# Side-chain swaps in a minibinder against an ArsR-type helix-turn-helix protein

The starting design was a helical minibinder of 86 residues, modelled with its first two helices against an HTH arsR-type domain-containing protein. Every statement about binding here rests on computed structures and computed outcomes, not on experiments.

Target sequence: MKVKQTAKIFKALSNENRLELFLQIAQAEQASFEEPTCDGCFVQHIAAKLNLGAPTISHHLKELVNAELIHTEKAGKNVVARVNRETLQLVIALLKL

Starting design: NNPSKQQRIIILLIIAYLLQLILAIIAKKNGDKEAEEELEEIEEEQDQVVEEADEIDEETLIEKLEKIIKKYKEALKKAKEKLAKQ

This is the structural model for those sequences.
Amino acid sequence: MKVKQTAKIFKALSNENRLELFLQIAQAEQASFEEPTCDGCFVQHIAAKLNLGAPTISHHLKELVNAELIHTEKAGKNVVARVNRETLQLVIALLKL
Amino acid sequence: NNPSKQQRIIILLIIAYLLQLILAIIAKKNGDKEAEEELEEIEEEQDQVVEEADEIDEETLIEKLEKIIKKYKEALKKAKEKLAKQ
């Protein structure tokens, strides 16, 4: 059980573009704590920063959602991505080995 | 005191995914198609090991993960040697 959960998380992060996408989502969420709105959490803003096409971003978002590292929701034509904090607590626990 | 077998399995799995990431970065930067093919083969083997993890004993799982890590290290060594020749 723990092996498959660990594999799902770390496999999702073991791609350069997907790791960068995840980090940008986390960074954008962090910045929004200083401002009530989260314009930077819009996936389209992050995709533009990374110069990644829509099919590539869609694939990476799916992998991150399947690993429970993020969750997404629609906001009109935009998609908002946020880090799943429960999963982050699991990662922290795994790294305390 | 030795970590439990469960802890060792988790550590080996994390190391394997880290090596996978490093090899992928180097292979892409160098345009090294051979390294990319090797990476895909090791990734498939690693996925198989993860899929069977609940069905094999912990000692067998450790041995399989150590073999995966060795394959990544050998592929990484080859990729680095090609870079040094340029």

Binder helix 1 supplied most of the interface. Its I10 lay against target K2, T6 and L97, I11 against target L97, L13 against target V3, T6 and A7, and I14 against target F10. Binder Y17 covered target A7, F10, K11 and S14, with a backbone hydrogen bond to that serine. Farther along, L21 met target S14 and N15, and I25 met target E16.

On binder helix 2, V50 rested on target K4 and A7, and A53 on target V3. Binder D47 and D54 formed salt bridges with target K11 and K4, respectively. All swaps below were in the binder, and each mutant was compared with the parent sequence, meaning the best design up to that point.

1. Y17K, A53T and D54Y together gave a predicted loss. The mutant could not be placed reliably on the target, so its new contacts were unknown. Lysine replaced the helix 1 ring that had lain over target F10 and K11, while tyrosine removed the helix 2 acid paired with target K4. Either change could have contributed, as could the branched threonine near target V3.

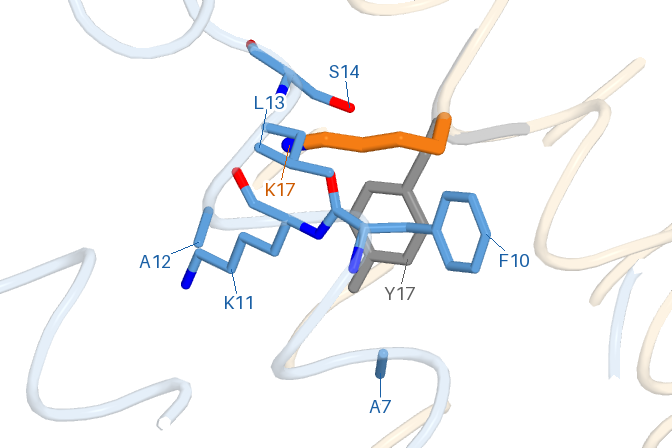
Y17K laid onto the parent's pose near target A7, F10, K11 and S14, with the old side chain gray, the new one orange and target residues blue. Here and below, any dashes link polar atoms that lie close in one sampled model; the text goes by what most predictions agree on, which may be fewer bonds.

2. For I11V, I25R and D54A, the predicted effect was negative. No dependable binding arrangement emerged. Valine shortened the side chain that had reached target L97, and alanine could not form a salt bridge with target K4. Arginine late in helix 1 might have complemented target E16, but the combination showed no benefit.

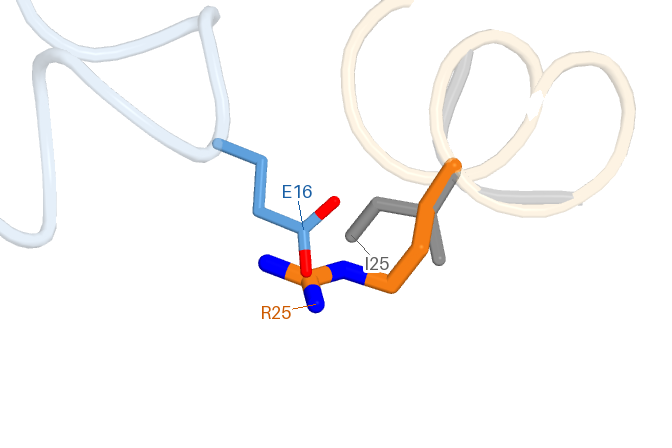
I25R laid onto the parent's pose beside target E16.

3. K28W with D54E was predicted to be harmful. Binder K28, in helix 1, had only grazed target N17, whereas D54 had paired with target K4, and the mutant's placement was uncertain. Glutamate kept the negative charge, so its extra length or the bulky tryptophan may have been responsible.

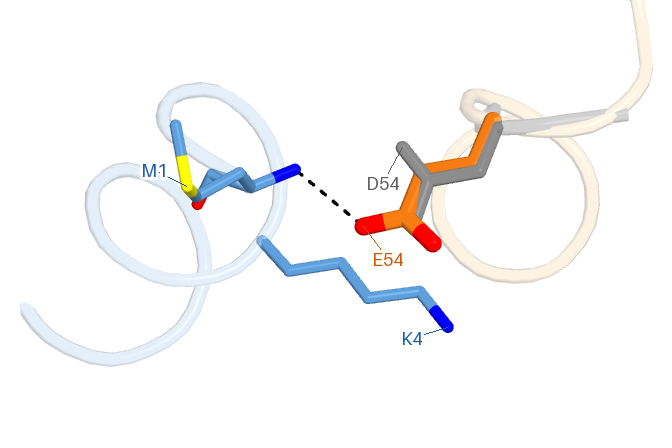
D54E with target M1 and K4.

4. Combining L13H, I14L and A53Y produced a predicted loss. The model settled on no clear complex. The original side chains had covered target V3, T6, A7 and F10, a largely nonpolar helix face. Polar histidine, differently branched leucine and large tyrosine could each have spoiled that fit.

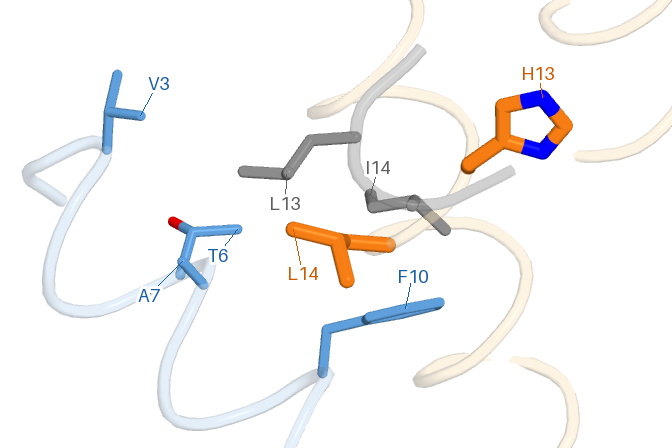
I14L and L13H with target V3, T6, A7 and F10.

5. I11R and N30A together gave a large predicted gain. Arginine in helix 1 retained the packing against target L97 and added a hydrogen bond to its backbone, while binder I14 gained contact with target L94 and L95. Arginine plausibly suited this end of the target chain because its stem can pack while its tip donates hydrogen bonds. Position 30 had no lasting contact before or after, although its contribution was not tested separately. Both swaps entered the parent sequence.

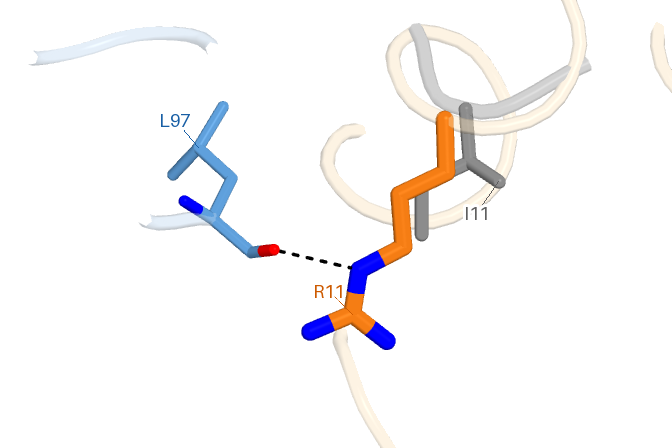
I11R beside target L97.

6. Q7G, I10L and L21R, all in helix 1, were predicted to be very harmful. The binder no longer had a well-defined position. Its Q7 had brushed target L97, I10 had nestled among target K2, V3, T6 and L97, and L21 had lain along target S14, N15 and E16. Glycine may have loosened the helix, while the other swaps altered side chains that were already well seated.

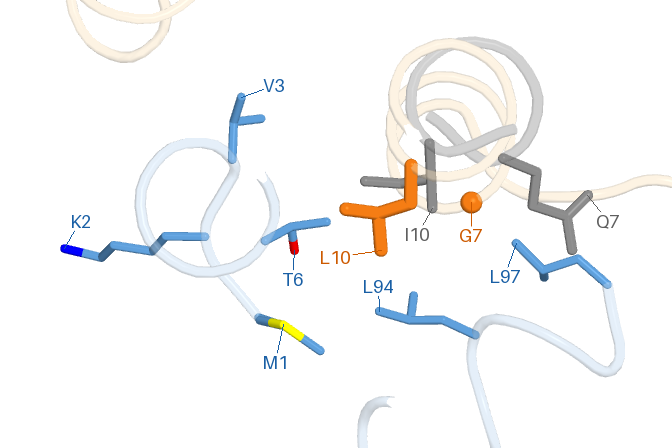
I10L and Q7G with target K2, V3, T6, L94 and L97.

7. With V50W and L61D came a large predicted loss. No trustworthy complex was obtained. Tryptophan may have been too large for the helix 2 site against target K4 and A7. Binder L61, in helix 3, had scarcely reached target V3, but a charge there could have disturbed the binder's own packing.

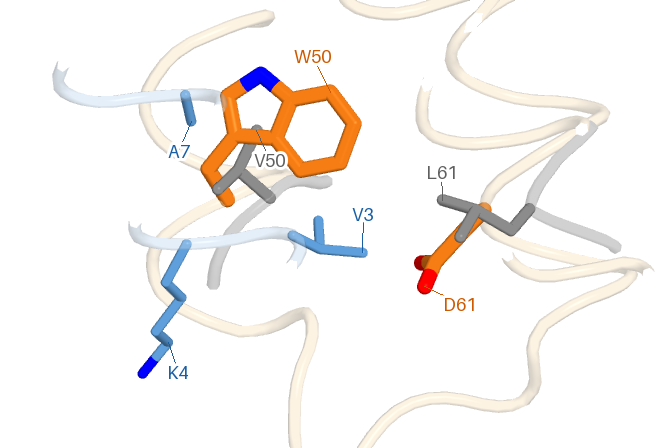
V50W and L61D with target V3, K4 and A7.

8. The predicted effect of I10P, E51M and L61N was strongly negative. The mutant's docking was unresolved. Proline lacks the amide hydrogen that a helix uses and may have distorted helix 1 where it met target T6 and L97. The accompanying swaps changed binder E51, which had a backbone hydrogen bond with target K4, and made position 61 polar near target V3.

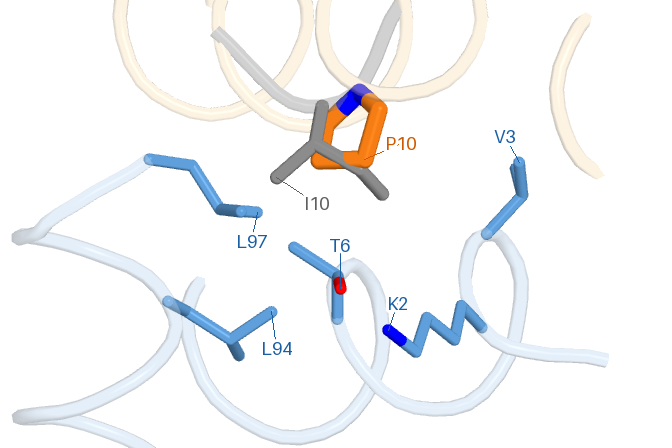
I10P laid onto the parent's pose near target K2, V3, T6 and L97.

9. Q6N and L13F, in helix 1, led to a large predicted loss. The new contacts could not be assigned. Binder Q6 had only skimmed target K2 and V3, whereas L13 had sat against target V3, T6 and A7. Phenylalanine preserved the hydrophobic character, so a poor fit of its rigid ring was a plausible cause.

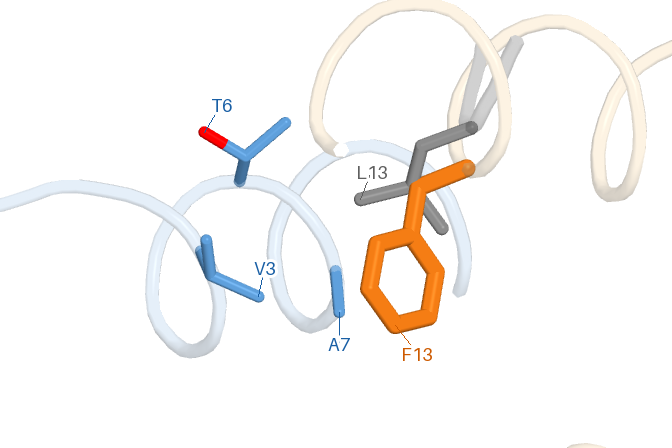
L13F with target V3, T6 and A7.

10. L13V, I14M and A53E were predicted to be harmful. Valine kept target T6 and A7 but lost target V3, which binder I9 now touched. Methionine retained target F10, L94 and L95, and glutamate on helix 2 reached target K4 as well as V3. The added contacts did not yield a better design, perhaps because valine filled the leucine's space less well.

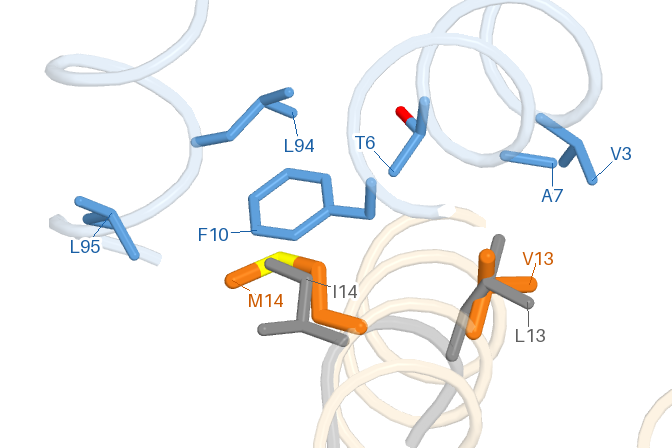
I14M and L13V with target V3, T6, A7, F10, L94 and L95.

11. For R11H, Y17Q and L21V, the predicted effect was strongly negative. The model offered no firm placement. All three swaps shortened contacting side chains in helix 1: the arginine bonded to target L97, the tyrosine spanning target A7 to S14, and the leucine beside target N15. Reduced reach and packing probably mattered, but their shares could not be separated.

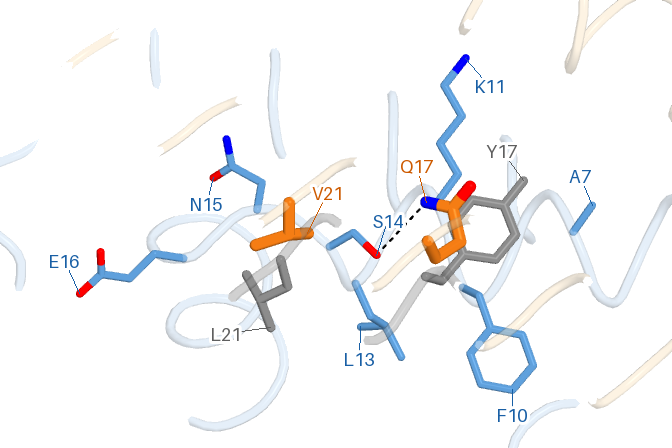
Y17Q and L21V with target A7, F10, K11, S14, N15 and E16.

12. Combining K29R, A53S and E63K produced a predicted gain. Serine in helix 2 rested on target V3 just as alanine had, while positions 29 and 63, in helices 1 and 3, made no persistent contact in either form. The contacts did not explain the improvement. All three swaps were carried forward.

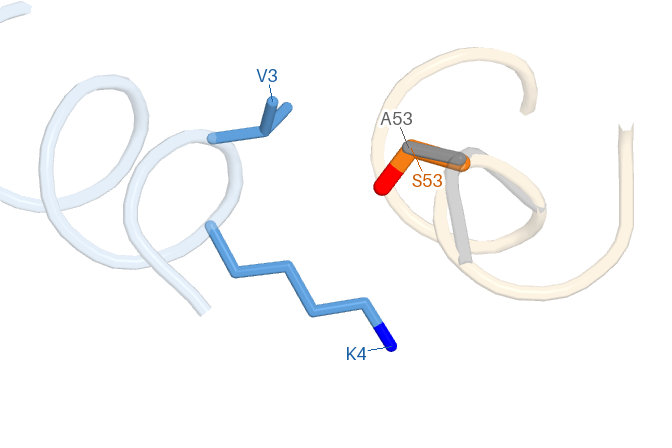
A53S with target V3 and K4.

13. Q7K, L18F and Y72D were predicted to be helpful. Lysine in helix 1 packed against target L97, which glutamine had only brushed, and binder I14 now lay against target T6, F10 and L94. Lysine's long hydrocarbon stem may have suited the target leucine. Positions 18 and 72, in helices 1 and 3, stayed out of regular contact but could have acted through the fold. All three joined the parent sequence.

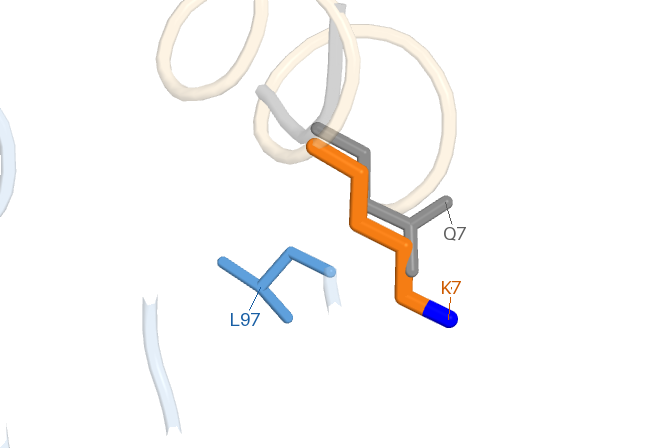
Q7K beside target L97.

14. K7E, I14E and D47N together gave a large predicted loss. No convincing bound structure remained. Glutamate at position 14 put a charge where isoleucine had met target F10 and L94, a likely penalty because burying an unpaired acid is costly. The mutant also replaced the lysine on target L97 and neutralized the helix 2 partner of target K11.

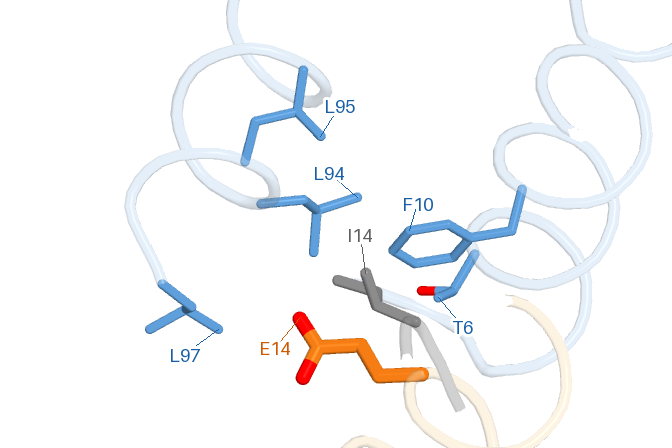
I14E with target T6, F10, L94, L95 and L97.

15. I10M, E51A and L61Y were predicted to be very harmful. The binder's orientation became uncertain. Flexible methionine may have failed to reproduce isoleucine's compact fit among target K2, V3, T6 and L97. However, the alanine near target K4 and the larger helix 3 residue near target V3 were also possible causes.

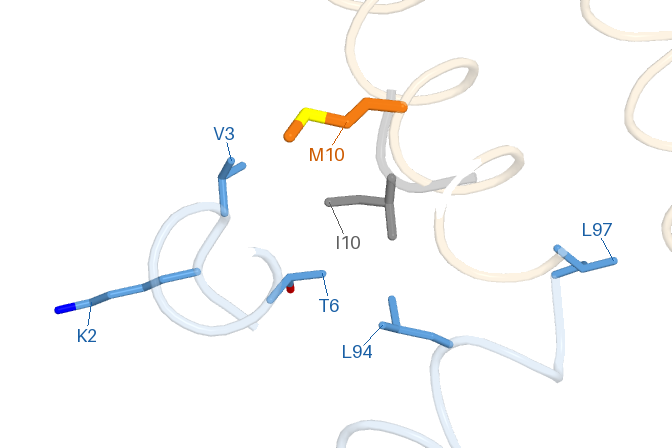
I10M with target K2, V3, T6, L94 and L97.

16. I42L and E58K were predicted to be harmless, with no clear gain. Neither site, in helices 2 and 3, engaged the target consistently before or after. Elsewhere, binder Q6 gained a hydrogen bond to the backbone of target M1, and I10 lost contact with target K2. The parent sequence was retained.

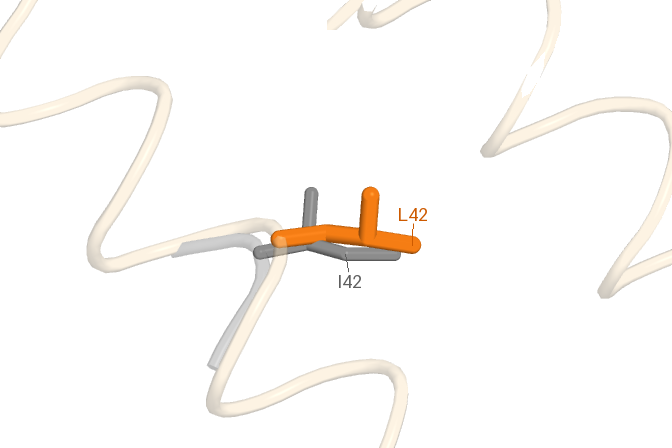
I42L, with no target residue near enough to draw.

17. The predicted effect of D32N, E37K and D57S was neutral. These swaps removed acids from two loop positions and helix 2, and neither the old nor the new residues held a target contact. Charge at these sites appeared to matter little, and the swaps were not kept.

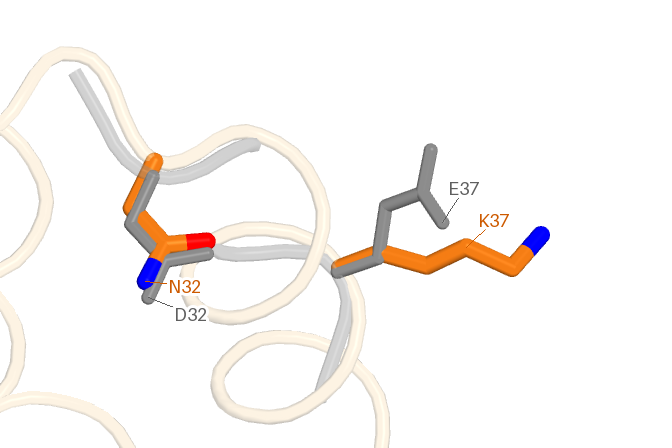
D32N and E37K, with no target residue near enough to draw.

18. With K7Q, R11I and A75K came a predicted loss. Glutamine still packed against target L97, but the restored isoleucine kept neither arginine's packing nor its hydrogen bond there. Binder I10 also lost target L97, and I14 lost target L94, while position 75 in helix 3 remained outside the interface. This suggested that the long basic residues had helped seat helix 1 against the target's C-terminal end.

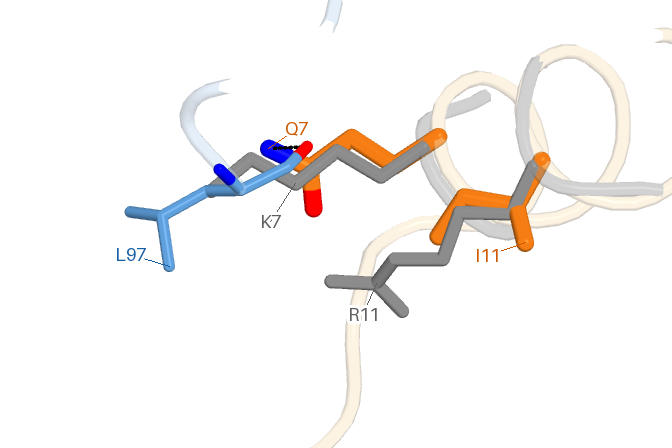
K7Q and R11I beside target L97.

19. P3E and E58K left the prediction essentially unchanged. Neither position, early in helices 1 and 3, had a stable target contact in either form. Binder R11 lost its hydrogen bond to the backbone of target L97, suggesting that this bond alone did not account for arginine's apparent value. The parent sequence stood.

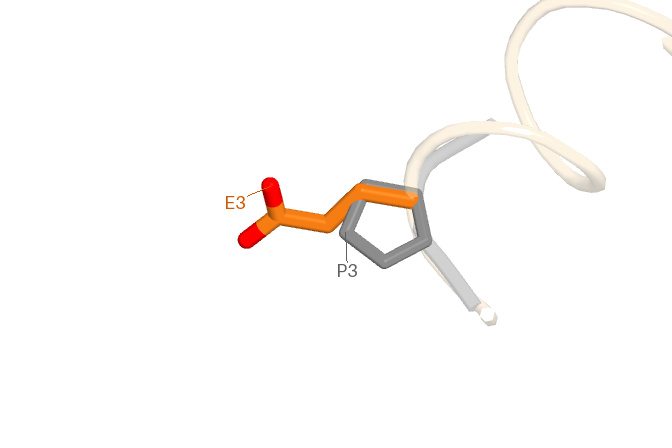
P3E, with no target residue near enough to draw.

The best design was mutant 13, which carried Q7K, I11R, L18F, K29R, N30A, A53S, E63K and Y72D. It showed a large predicted gain over the start, and its interface was modelled with confidence.

Final design: NNPSKQKRIIRLLIIAYFLQLILAIIAKRAGDKEAEEELEEIEEEQDQVVEESDEIDEETLIKKLEKIIKKDKEALKKAKEKLAKQ

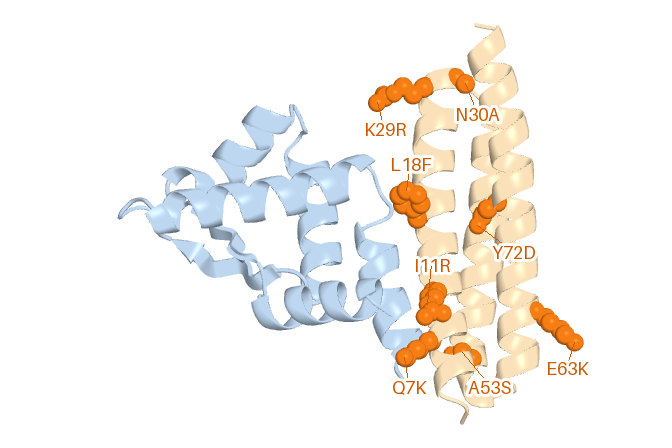
The whole final complex, with the target pale blue, the binder pale orange and side chains that differ from the start as orange spheres.

Against this target, the predictions favored a nonpolar stripe on binder helix 1: I10, L13 and I14 against target V3, T6, A7, F10 and the C-terminal leucines, aromatic Y17 over target A7 to S14, and L21 and I25 toward target N15 and E16. They also favored long basic side chains, K7 and R11, beside target L97. On helix 2, the preferred design kept D47 and D54 opposite target K11 and K4, compact V50 on target K4 and A7, E51 beside target K4, and a small residue at position 53 against target V3.

The predictions disfavored mutants that reshaped binder I10, L13 or I14, even with other hydrophobic residues, or that put proline or an acid into that stripe. The same held for removing the Y17 ring, replacing either salt-bridging aspartate, or adding bulky residues at positions 50 and 53. Because every mutant combined swaps, these preferences were inferences from groups of changes, and none was established for a single residue.